# Design review: a nanobody against small ubiquitin-related modifier

The target was small ubiquitin-related modifier.

Target sequence: MSDQVGQENKPGTNEGENAKGATSTGTDSIKIKVRDEMGTEVLFKVKMSTQMRKIKEKYCEKASKNVSNIRFLFDGETISDDTTPKELQMEAEDIIEVVSSQTGGRHTPRY

Starting nanobody, numbered sequentially along the chain: EVQLVESGGGVVQPGGSLRLSCVASRIISATTSKAWYRQTPGNQRDWLATINRYGKTSYADSVKGRFTVSRDNAKNTVYLQMNSLRPEDTALYYCRDLASGYWGQGTLVTVSS

Folding the sequences together gives this model.
């Protein structure tokens, strides 16, 4: 299932949202941060339906890193390539942590 | 072999309630984020709710206030309490482990008079 541009000619955008103005679905995008172990952050504007595979690829391209050498964590959990910000209920300014495969694994989960 | 098993589906009248269960096999971590989805024929699966490792819950607007997700980590089980059911809630309901990406096989809920 892909939500490519051709799936909807012009997404309707707002549809009875009632949160604090944060967009939740459809054509909605949020800005999230990807932070490495040194604290360097890269900002991404992503659709709520974007698969994490794409975010990981864009980050690695921008940061000149090899995706096989790092892991991406949200709330201390490894992120599957085919999950989305919508499924993880990510909000604007949420942080994905990038750790090297050998140092930042799941050995020290957050509370 | 199936790694997640949903149960508790059935036929219920509008306004009724059902409680779904999802039991994960031992190869699925008891503490990772779990989510519920539903699917009608010919459509993609719609996300409904997530419960993370700390017990924080989030809901799609379509079910907020009517559905409640909870978990019992000792039993490696997550639940979906569905209240005030409507005919449009008729669907096949799935649970998913968000860390591994595994899906269950689904349990059918039918809401009709």
């Amino acid at each position: 299932m892909s939500d490519q541009v051709g799936q909807e000619n012009k997404p309707g955008t707002n549809e009875g949202e009632n949160a604090k103005g944060a967009t939740s679905t459809g054509t909605d995008s949020i800005k999230i941060k990807v932070r490495d172990e040194m604290g360097t952050e890269v900002l991404f504007k992503v659709k709520m339906s974007t698969q994490m595979r794409k975010i990981k690829e864009k980050y690695c391209e921008k940061a000149s890193k090899n995706v096989s050498n790092i892991r991406f964590l949200f709330d201390g959990e490894t992120i599957s390539d085919d999950t989305t910000p919508k499924e993880l209920q990510m909000e604007a300014e949420d942080i994905i942590e990038v750790v090297s495969s050998q140092t930042g694994g799941r050995h020290t989960p957050r509370y | 072999e199936v790694q997640l098993v949903e149960s508790g589906g059935g036929v219920v009248q509008p306004g009724g309630s059902l409680r779904l269960s999802c039991v994960a096999s031992r190869i699925i971590s008891a503490t990772t984020s779990k989510a519920w989805y539903r699917q009608t024929p010919g459509n993609q699966r719609d996300w409904l709710a997530t419960i993370n490792r700390y017990g924080k819950t989030s809901y799609a607007d379509s079910v907020k206030g009517r559905f409640t997700v909870s978990r019992d980590n000792a039993k490696n089980t997550v639940y979906l309490q569905m209240n005030s059911l409507r005919p449009e809630d008729t669907a096949l309901y799935y649970c998913r482990d968000l860390a591994s990406g595994y899906w269950g096989q689904g349990t059918l809920v039918t809401v009709s008079s």

All structures and outcomes described here were computed, and none was measured in an experiment.

## CDR3 and the target surface from Glu77 to Leu88

The first variant made the swap L98W in CDR3, where the binder's leucine rested against target Leu88. Following L98W, the binder was predicted to bind more weakly than the starting design, which remained the running best. The variant could not be placed reliably on the target, so tryptophan's contacts were unknown. Its large ring may have been a poor fit for the space leucine occupied.

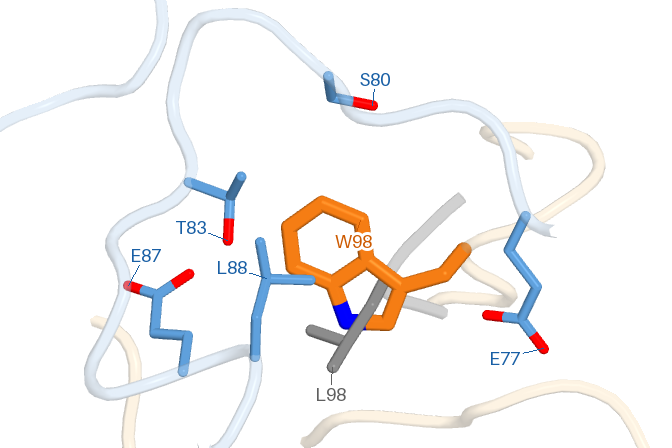
L98W is shown with the old side chain in gray, the new one in orange, and target Glu77, Ser80, Thr83, Glu87 and Leu88 in blue. Dashes in these pictures mark polar contacts in a single prediction; a bond that most other predictions lack is treated as absent in the text.

A99P changed the neighboring alanine, which only grazed target Thr78 and Ser80. For this swap, the computed binding verdict was strongly favorable, and it was carried forward. Pro99 lay against target Glu77 and Thr78 and made a backbone hydrogen bond to Ser80. Proline restricts the backbone, so it probably held CDR3 in a shape suited to this target loop.

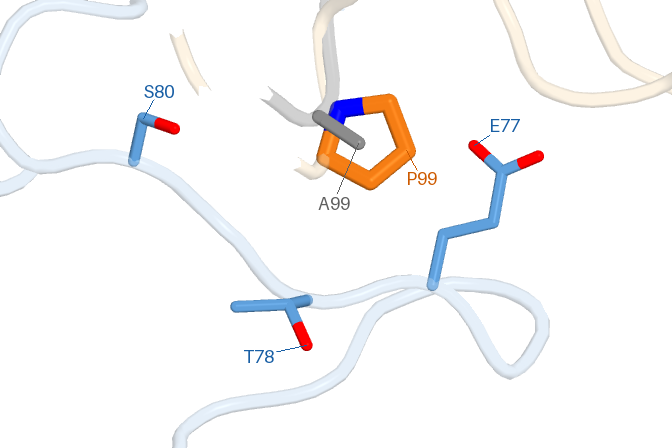
A99P is shown beside target Glu77, Thr78 and Ser80.

## The three CDRs and the target's acidic face

T32V, T50D and Y54H came together. Thr32 in CDR1 and Tyr54 in CDR2 lightly touched target Glu77 and Asp75, respectively, while Thr50 in CDR2 hydrogen-bonded to the backbone of target Glu87 and met Gln89 through packing and a backbone hydrogen bond. The predicted effect on binding was strongly unfavorable. No dependable model of the complex emerged. Placing aspartate near target Glu87 may have caused repulsion, though no swap was tested alone.

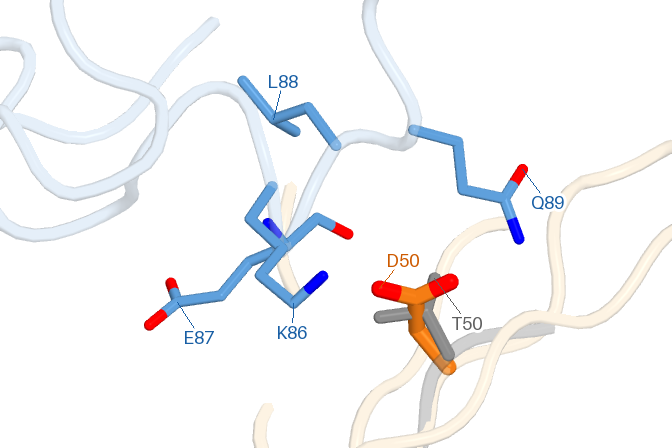
T50D is overlaid on the earlier design's pose, with target Lys86, Glu87, Leu88 and Gln89.

The next variant combined R53Y and S58W in CDR2 with R96Q in CDR3. Arg53 had hydrogen-bonded to the backbone of target Asp75 and leaned on Glu77, Ser58 had touched and hydrogen-bonded to target Gln89, and Arg96 had formed a salt bridge with target Asp82. This variant's modelled binding was far weaker than that of the running best. Its position on the target was uncertain. Removing positive charges from an acidic interface was one plausible cause, and added bulk at position 58 was another.

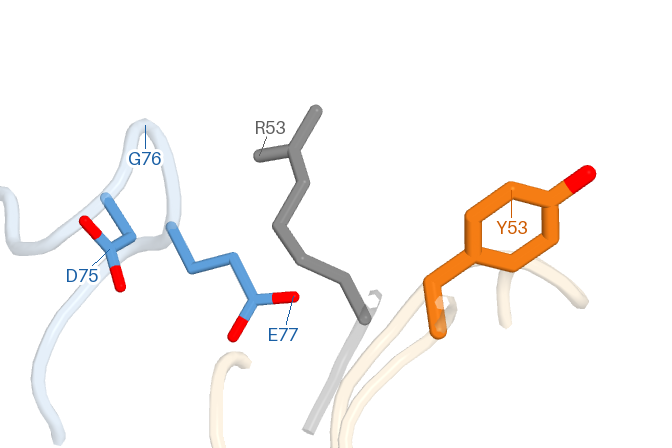
R53Y is overlaid on the earlier design's pose, with target Asp75, Gly76 and Glu77.

L98A shortened the CDR3 leucine, which contacted target Leu88 and now also made a backbone hydrogen bond to Ser80. Introducing L98A into the binder sharply lowered its predicted affinity. No trustworthy binding arrangement was found. Since tryptophan had also lost ground, the contact with target Leu88 seemed to call for a hydrophobic side chain of about leucine's size.

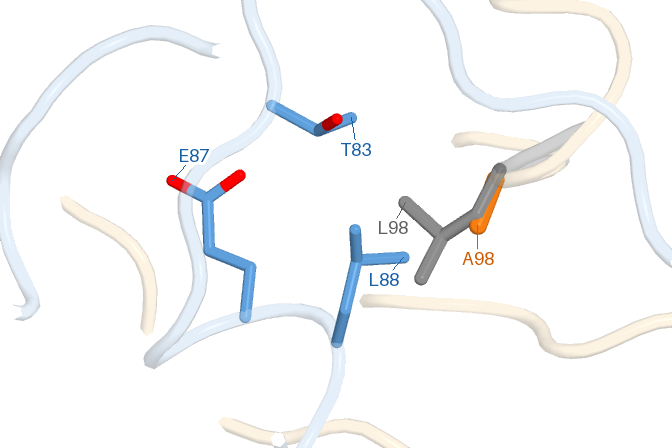
L98A is overlaid on the earlier design's pose, with target Thr83, Glu87 and Leu88.

S33N, S58D and R96Y altered all three CDRs. Ser33 had hydrogen-bonded to target Glu77 through both backbone and side chain, Ser58 had bonded to target Gln89, and Arg96 had paired with target Asp82. Once these swaps were made, the modelled interaction was severely undermined. The new contacts could not be established, but adding an acid while removing an arginine probably suited this negatively charged surface poorly.

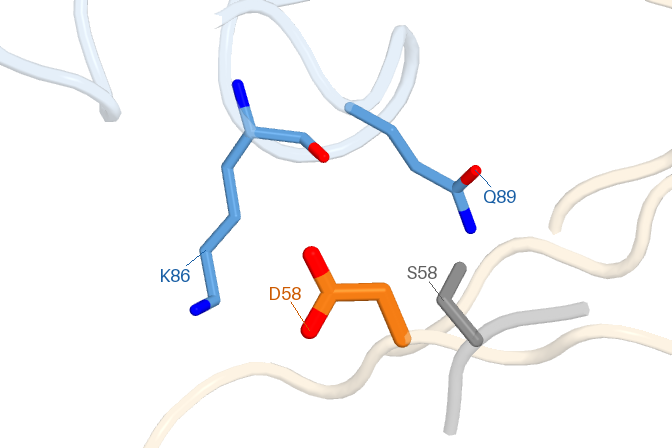
S58D is shown with target Lys86 and Gln89.

P99V replaced the CDR3 proline that lay against target Glu77 and Thr78 and bonded through its backbone to Ser80. Following P99V, the binder was expected to bind much more weakly. Val99 kept the Glu77 contact and the hydrogen bond but lost the packing against Thr78. With alanine and valine both well behind proline, the ring's shape and rigidity seemed more important than hydrophobicity alone.

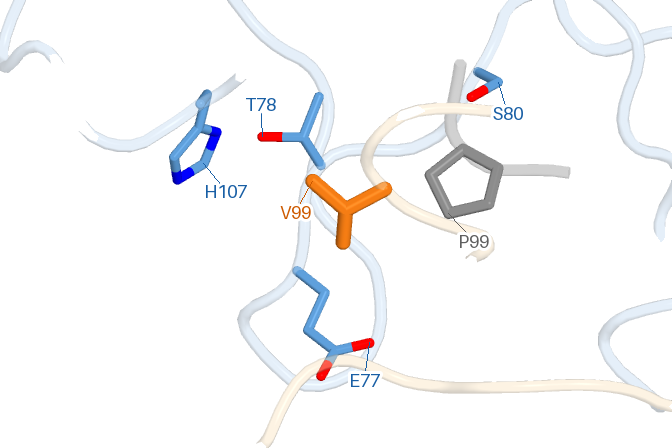
P99V is shown with target Glu77, Thr78, Ser80 and His107.

## CDR2 beside target Gln89 and Glu91

K56Q changed a CDR2 lysine that formed a salt bridge with target Glu91, lay along Gln89 and made a backbone hydrogen bond to it. For K56Q, the computed binding verdict was strongly unfavorable. Gln56 retained only the backbone bond. Glutamine is shorter and uncharged, so the loss probably reflected a need for lysine's charge and reach.

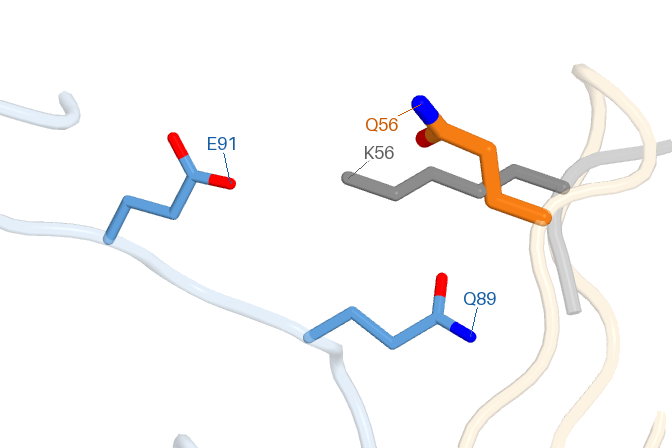
K56Q is shown with target Gln89 and Glu91.

S58G removed the serine side chain from a position that touched and hydrogen-bonded to target Gln89. The predicted effect on binding was favorable, and S58G joined A99P in the running best. Gly58 made only glancing contact with Gln89, so the contacts did not explain the gain. Glycine may have relieved crowding or allowed the backbone to settle differently.

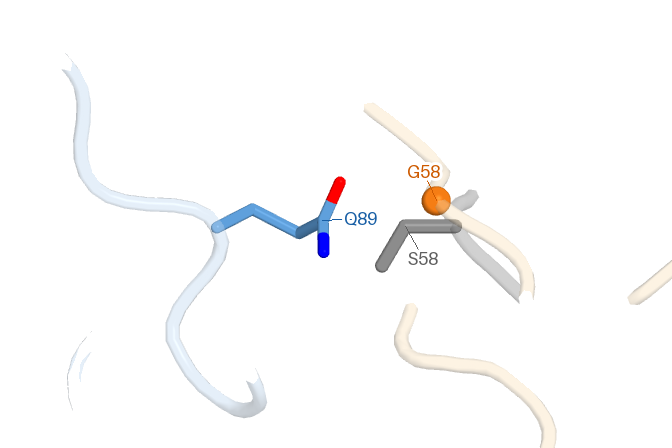
S58G is shown beside target Gln89.

## The CDRs along the target's Asp75 to Leu88 stretch

T32G, S33M and P99S all changed residues near target Glu77. Thr32 had brushed it, Ser33 had hydrogen-bonded to it, and Pro99 had rested on it and on target Thr78. This variant's modelled binding was weaker than that of the running best. Gly32 still brushed Glu77, Met33 packed against target Phe74 and Leu88 instead, and Ser99 hydrogen-bonded to Thr78. Binder Ser29 and Thr31 picked up hydrogen bonds to Glu77, and binder Thr50 settled against target Glu87. These gains apparently did not make up for what was removed, including Ser33's bonds and the proline ring.

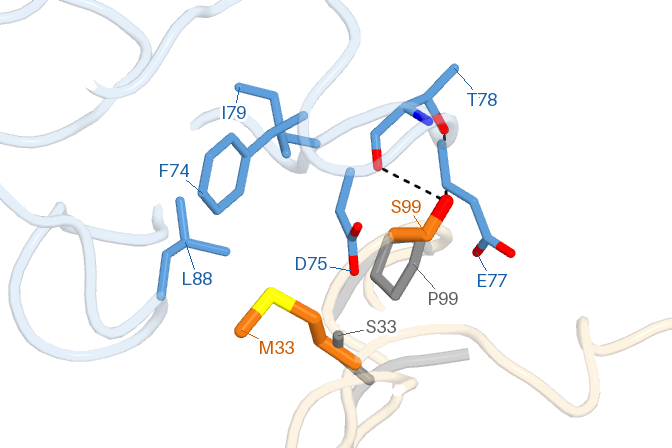
P99S and S33M are shown with target Phe74, Asp75, Glu77, Thr78, Ile79 and Leu88.

R53K, Y59D and R96Y followed. Arg53 had contacted target Asp75 and Glu77 and bonded to the Asp75 backbone, while Tyr59 in CDR2 skimmed target Gln89. Arg96 at this stage only grazed target Ser80, Asp82, Thr83 and Glu87. Introducing these swaps greatly lowered the predicted affinity. Lys53 reproduced arginine's contacts, Asp59 had no lasting contact, and Tyr96 hydrogen-bonded to target Ser80. The contacts gave little explanation, although the binder's more negative charge may have counted against it.

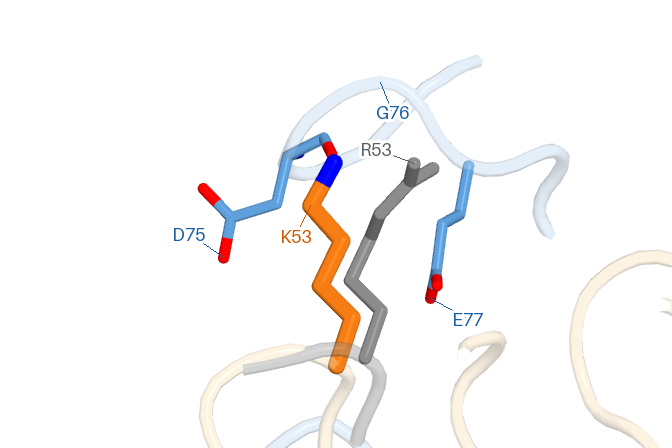
R53K is shown with target Asp75, Gly76 and Glu77.

S33T in CDR1 was combined with S100T and G101D in CDR3. Ser33 had hydrogen-bonded to target Glu77, Ser100 had no consistent partner, and Gly101 scarcely reached target Ser80. Once these swaps were made, the modelled interaction was strengthened, and all three entered the running best. Thr33 preserved the bonds to Glu77, Thr100 still lacked a partner, and Asp101 packed against Ser80. Binder Arg96 gained a hydrogen bond to the backbone of target Asp82. The added contacts may have outweighed the repulsion between binder Asp101 and nearby Asp82, but no single swap could be credited.

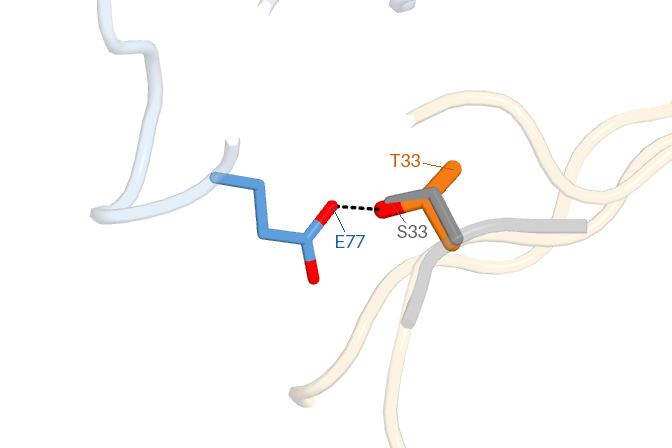
S33T is shown beside target Glu77.

Another variant carried R53I, Y54F and L98K. Arg53 had bonded to the backbone of target Asp75 and formed a salt bridge with Glu77, while Tyr54 and Leu98 rested on target Asp75 and Leu88, respectively. Following these swaps, the binder was predicted to bind much more weakly. Ile53 and Phe54 still packed against the target, but arginine's polar bonds were gone. Lys98 traded Leu88 for a hydrogen bond to target Thr83 and a salt bridge with Glu87.

The binder also shifted. Its Thr32 and Trp47 lost their packing against target Glu77 and Gln89, and its Arg96 exchanged the bond to the Asp82 backbone for a salt bridge with that residue. The new charge pairs seemed unable to replace the original fit.

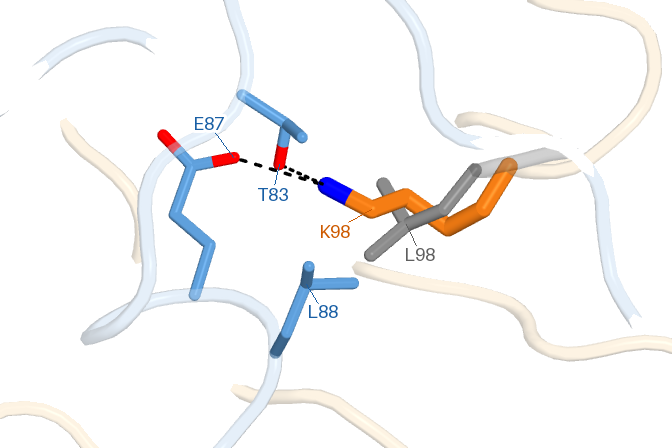
L98K is shown with target Thr83, Glu87 and Leu88.

## CDR2 at target Gln89 and CDR3 at target Ser80

T57I and G58L changed CDR2 residues that only skimmed target Gln89, and the accompanying D101Y replaced the aspartate lying against target Ser80 near Asp82. For this combination, the computed binding verdict was strongly unfavorable. Ile57 remained peripheral, while binder Leu58, Thr50 and Asn52 gained contacts with Gln89. Tyr101 covered target Ser80 and Asp82 and bonded to the Asp81 backbone. However, binder Trp47 lost its packing against Gln89, and Arg96 lost its links to target Asp82 and Glu87. The larger side chains may have displaced more useful interactions.

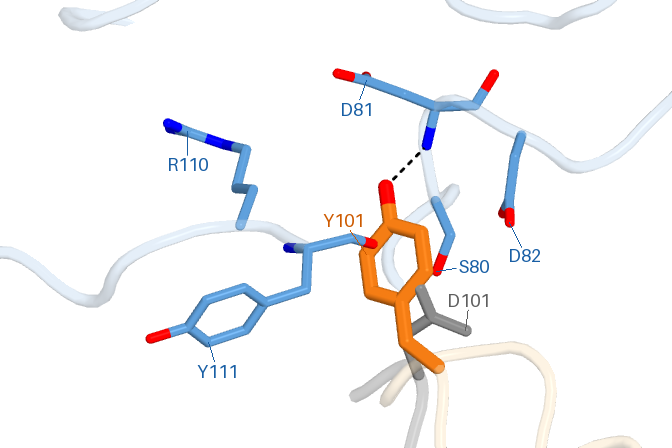
D101Y is shown with target Ser80, Asp81, Asp82, Arg110 and Tyr111.

G58Y alone replaced the glycine that lightly touched target Gln89. Its predicted effect on binding was unfavorable. Tyr58 packed against Gln89, and binder Arg96 bonded to target Thr83 instead of the Asp82 backbone, while binder Lys56 lost its salt bridge with target Glu91. Given the K56Q result, disturbing that bridge was a plausible cost of bulk at position 58.

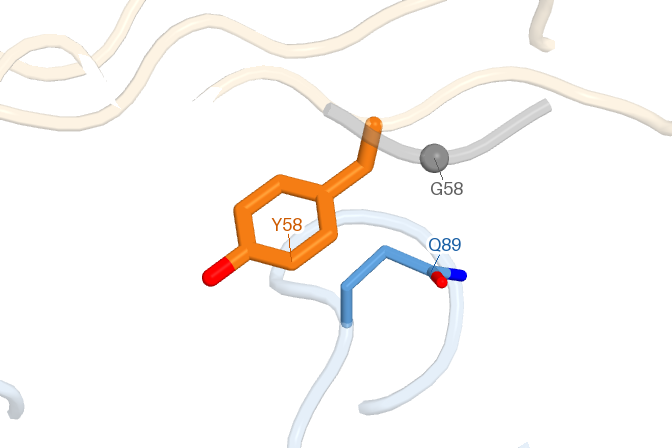
G58Y is shown beside target Gln89.

## CDR1 beside target Glu77

T32S removed a methyl group from the threonine that now rested against target Glu77. This variant's modelled binding was about on par with that of the running best, and the swap was not retained. Ser32 only brushed Glu77, suggesting that threonine's closer packing contributed little.

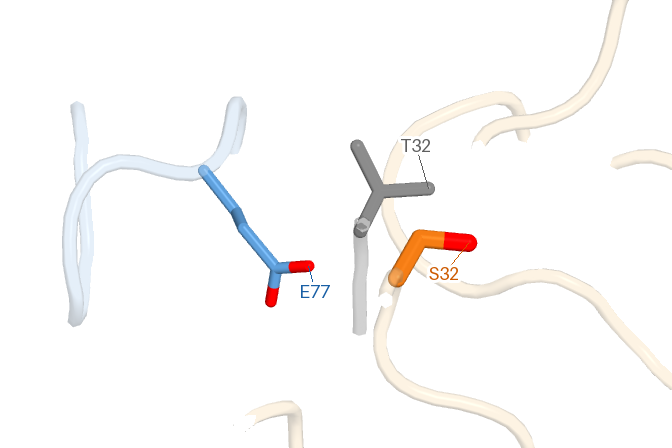
T32S is shown beside target Glu77.

## The whole interface

The best design overall carried S33T, S58G, A99P, S100T and G101D. It was predicted to bind far better than the starting nanobody, and its interface was modelled with confidence.

Final sequence: EVQLVESGGGVVQPGGSLRLSCVASRIISATTTKAWYRQTPGNQRDWLATINRYGKTGYADSVKGRFTVSRDNAKNTVYLQMNSLRPEDTALYYCRDLPTDYWGQGTLVTVSS

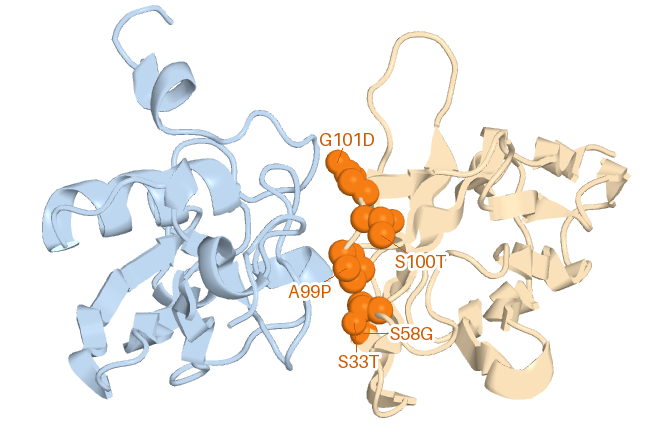
The final complex is shown with the target in pale blue, the binder in pale orange and the side chains that differ from the start as orange spheres.

The predictions favored well-placed positive charges against this acidic target: binder Lys56 at target Glu91, Arg53 at target Glu77 and the Asp75 backbone, and Arg96 at target Glu87 and the Asp82 backbone. Only Lys56 was tested alone. Single swaps also supported a medium-sized hydrophobic leucine at binder position 98 against target Leu88, a rigid proline at 99 and glycine at 58.

Every running best kept a small hydroxyl side chain at binder position 33 for target Glu77, while position 32 accepted serine or threonine. Binder Thr50 and framework Tyr37 hydrogen-bonded to target Glu87, and framework Trp47 lay across target Lys86, Glu87 and Gln89, though neither framework residue was varied.

The predictions disfavored bulk at 58, loss of the charge at 56, a much larger or smaller residue at 98, and replacement of Pro99. Combinations that removed either arginine or put aspartate at 50, 58 or 59 also fared poorly, although aspartate was accommodated at 101. Preserving the existing polar bonds and loop shape was generally favored over adding contacts at their expense.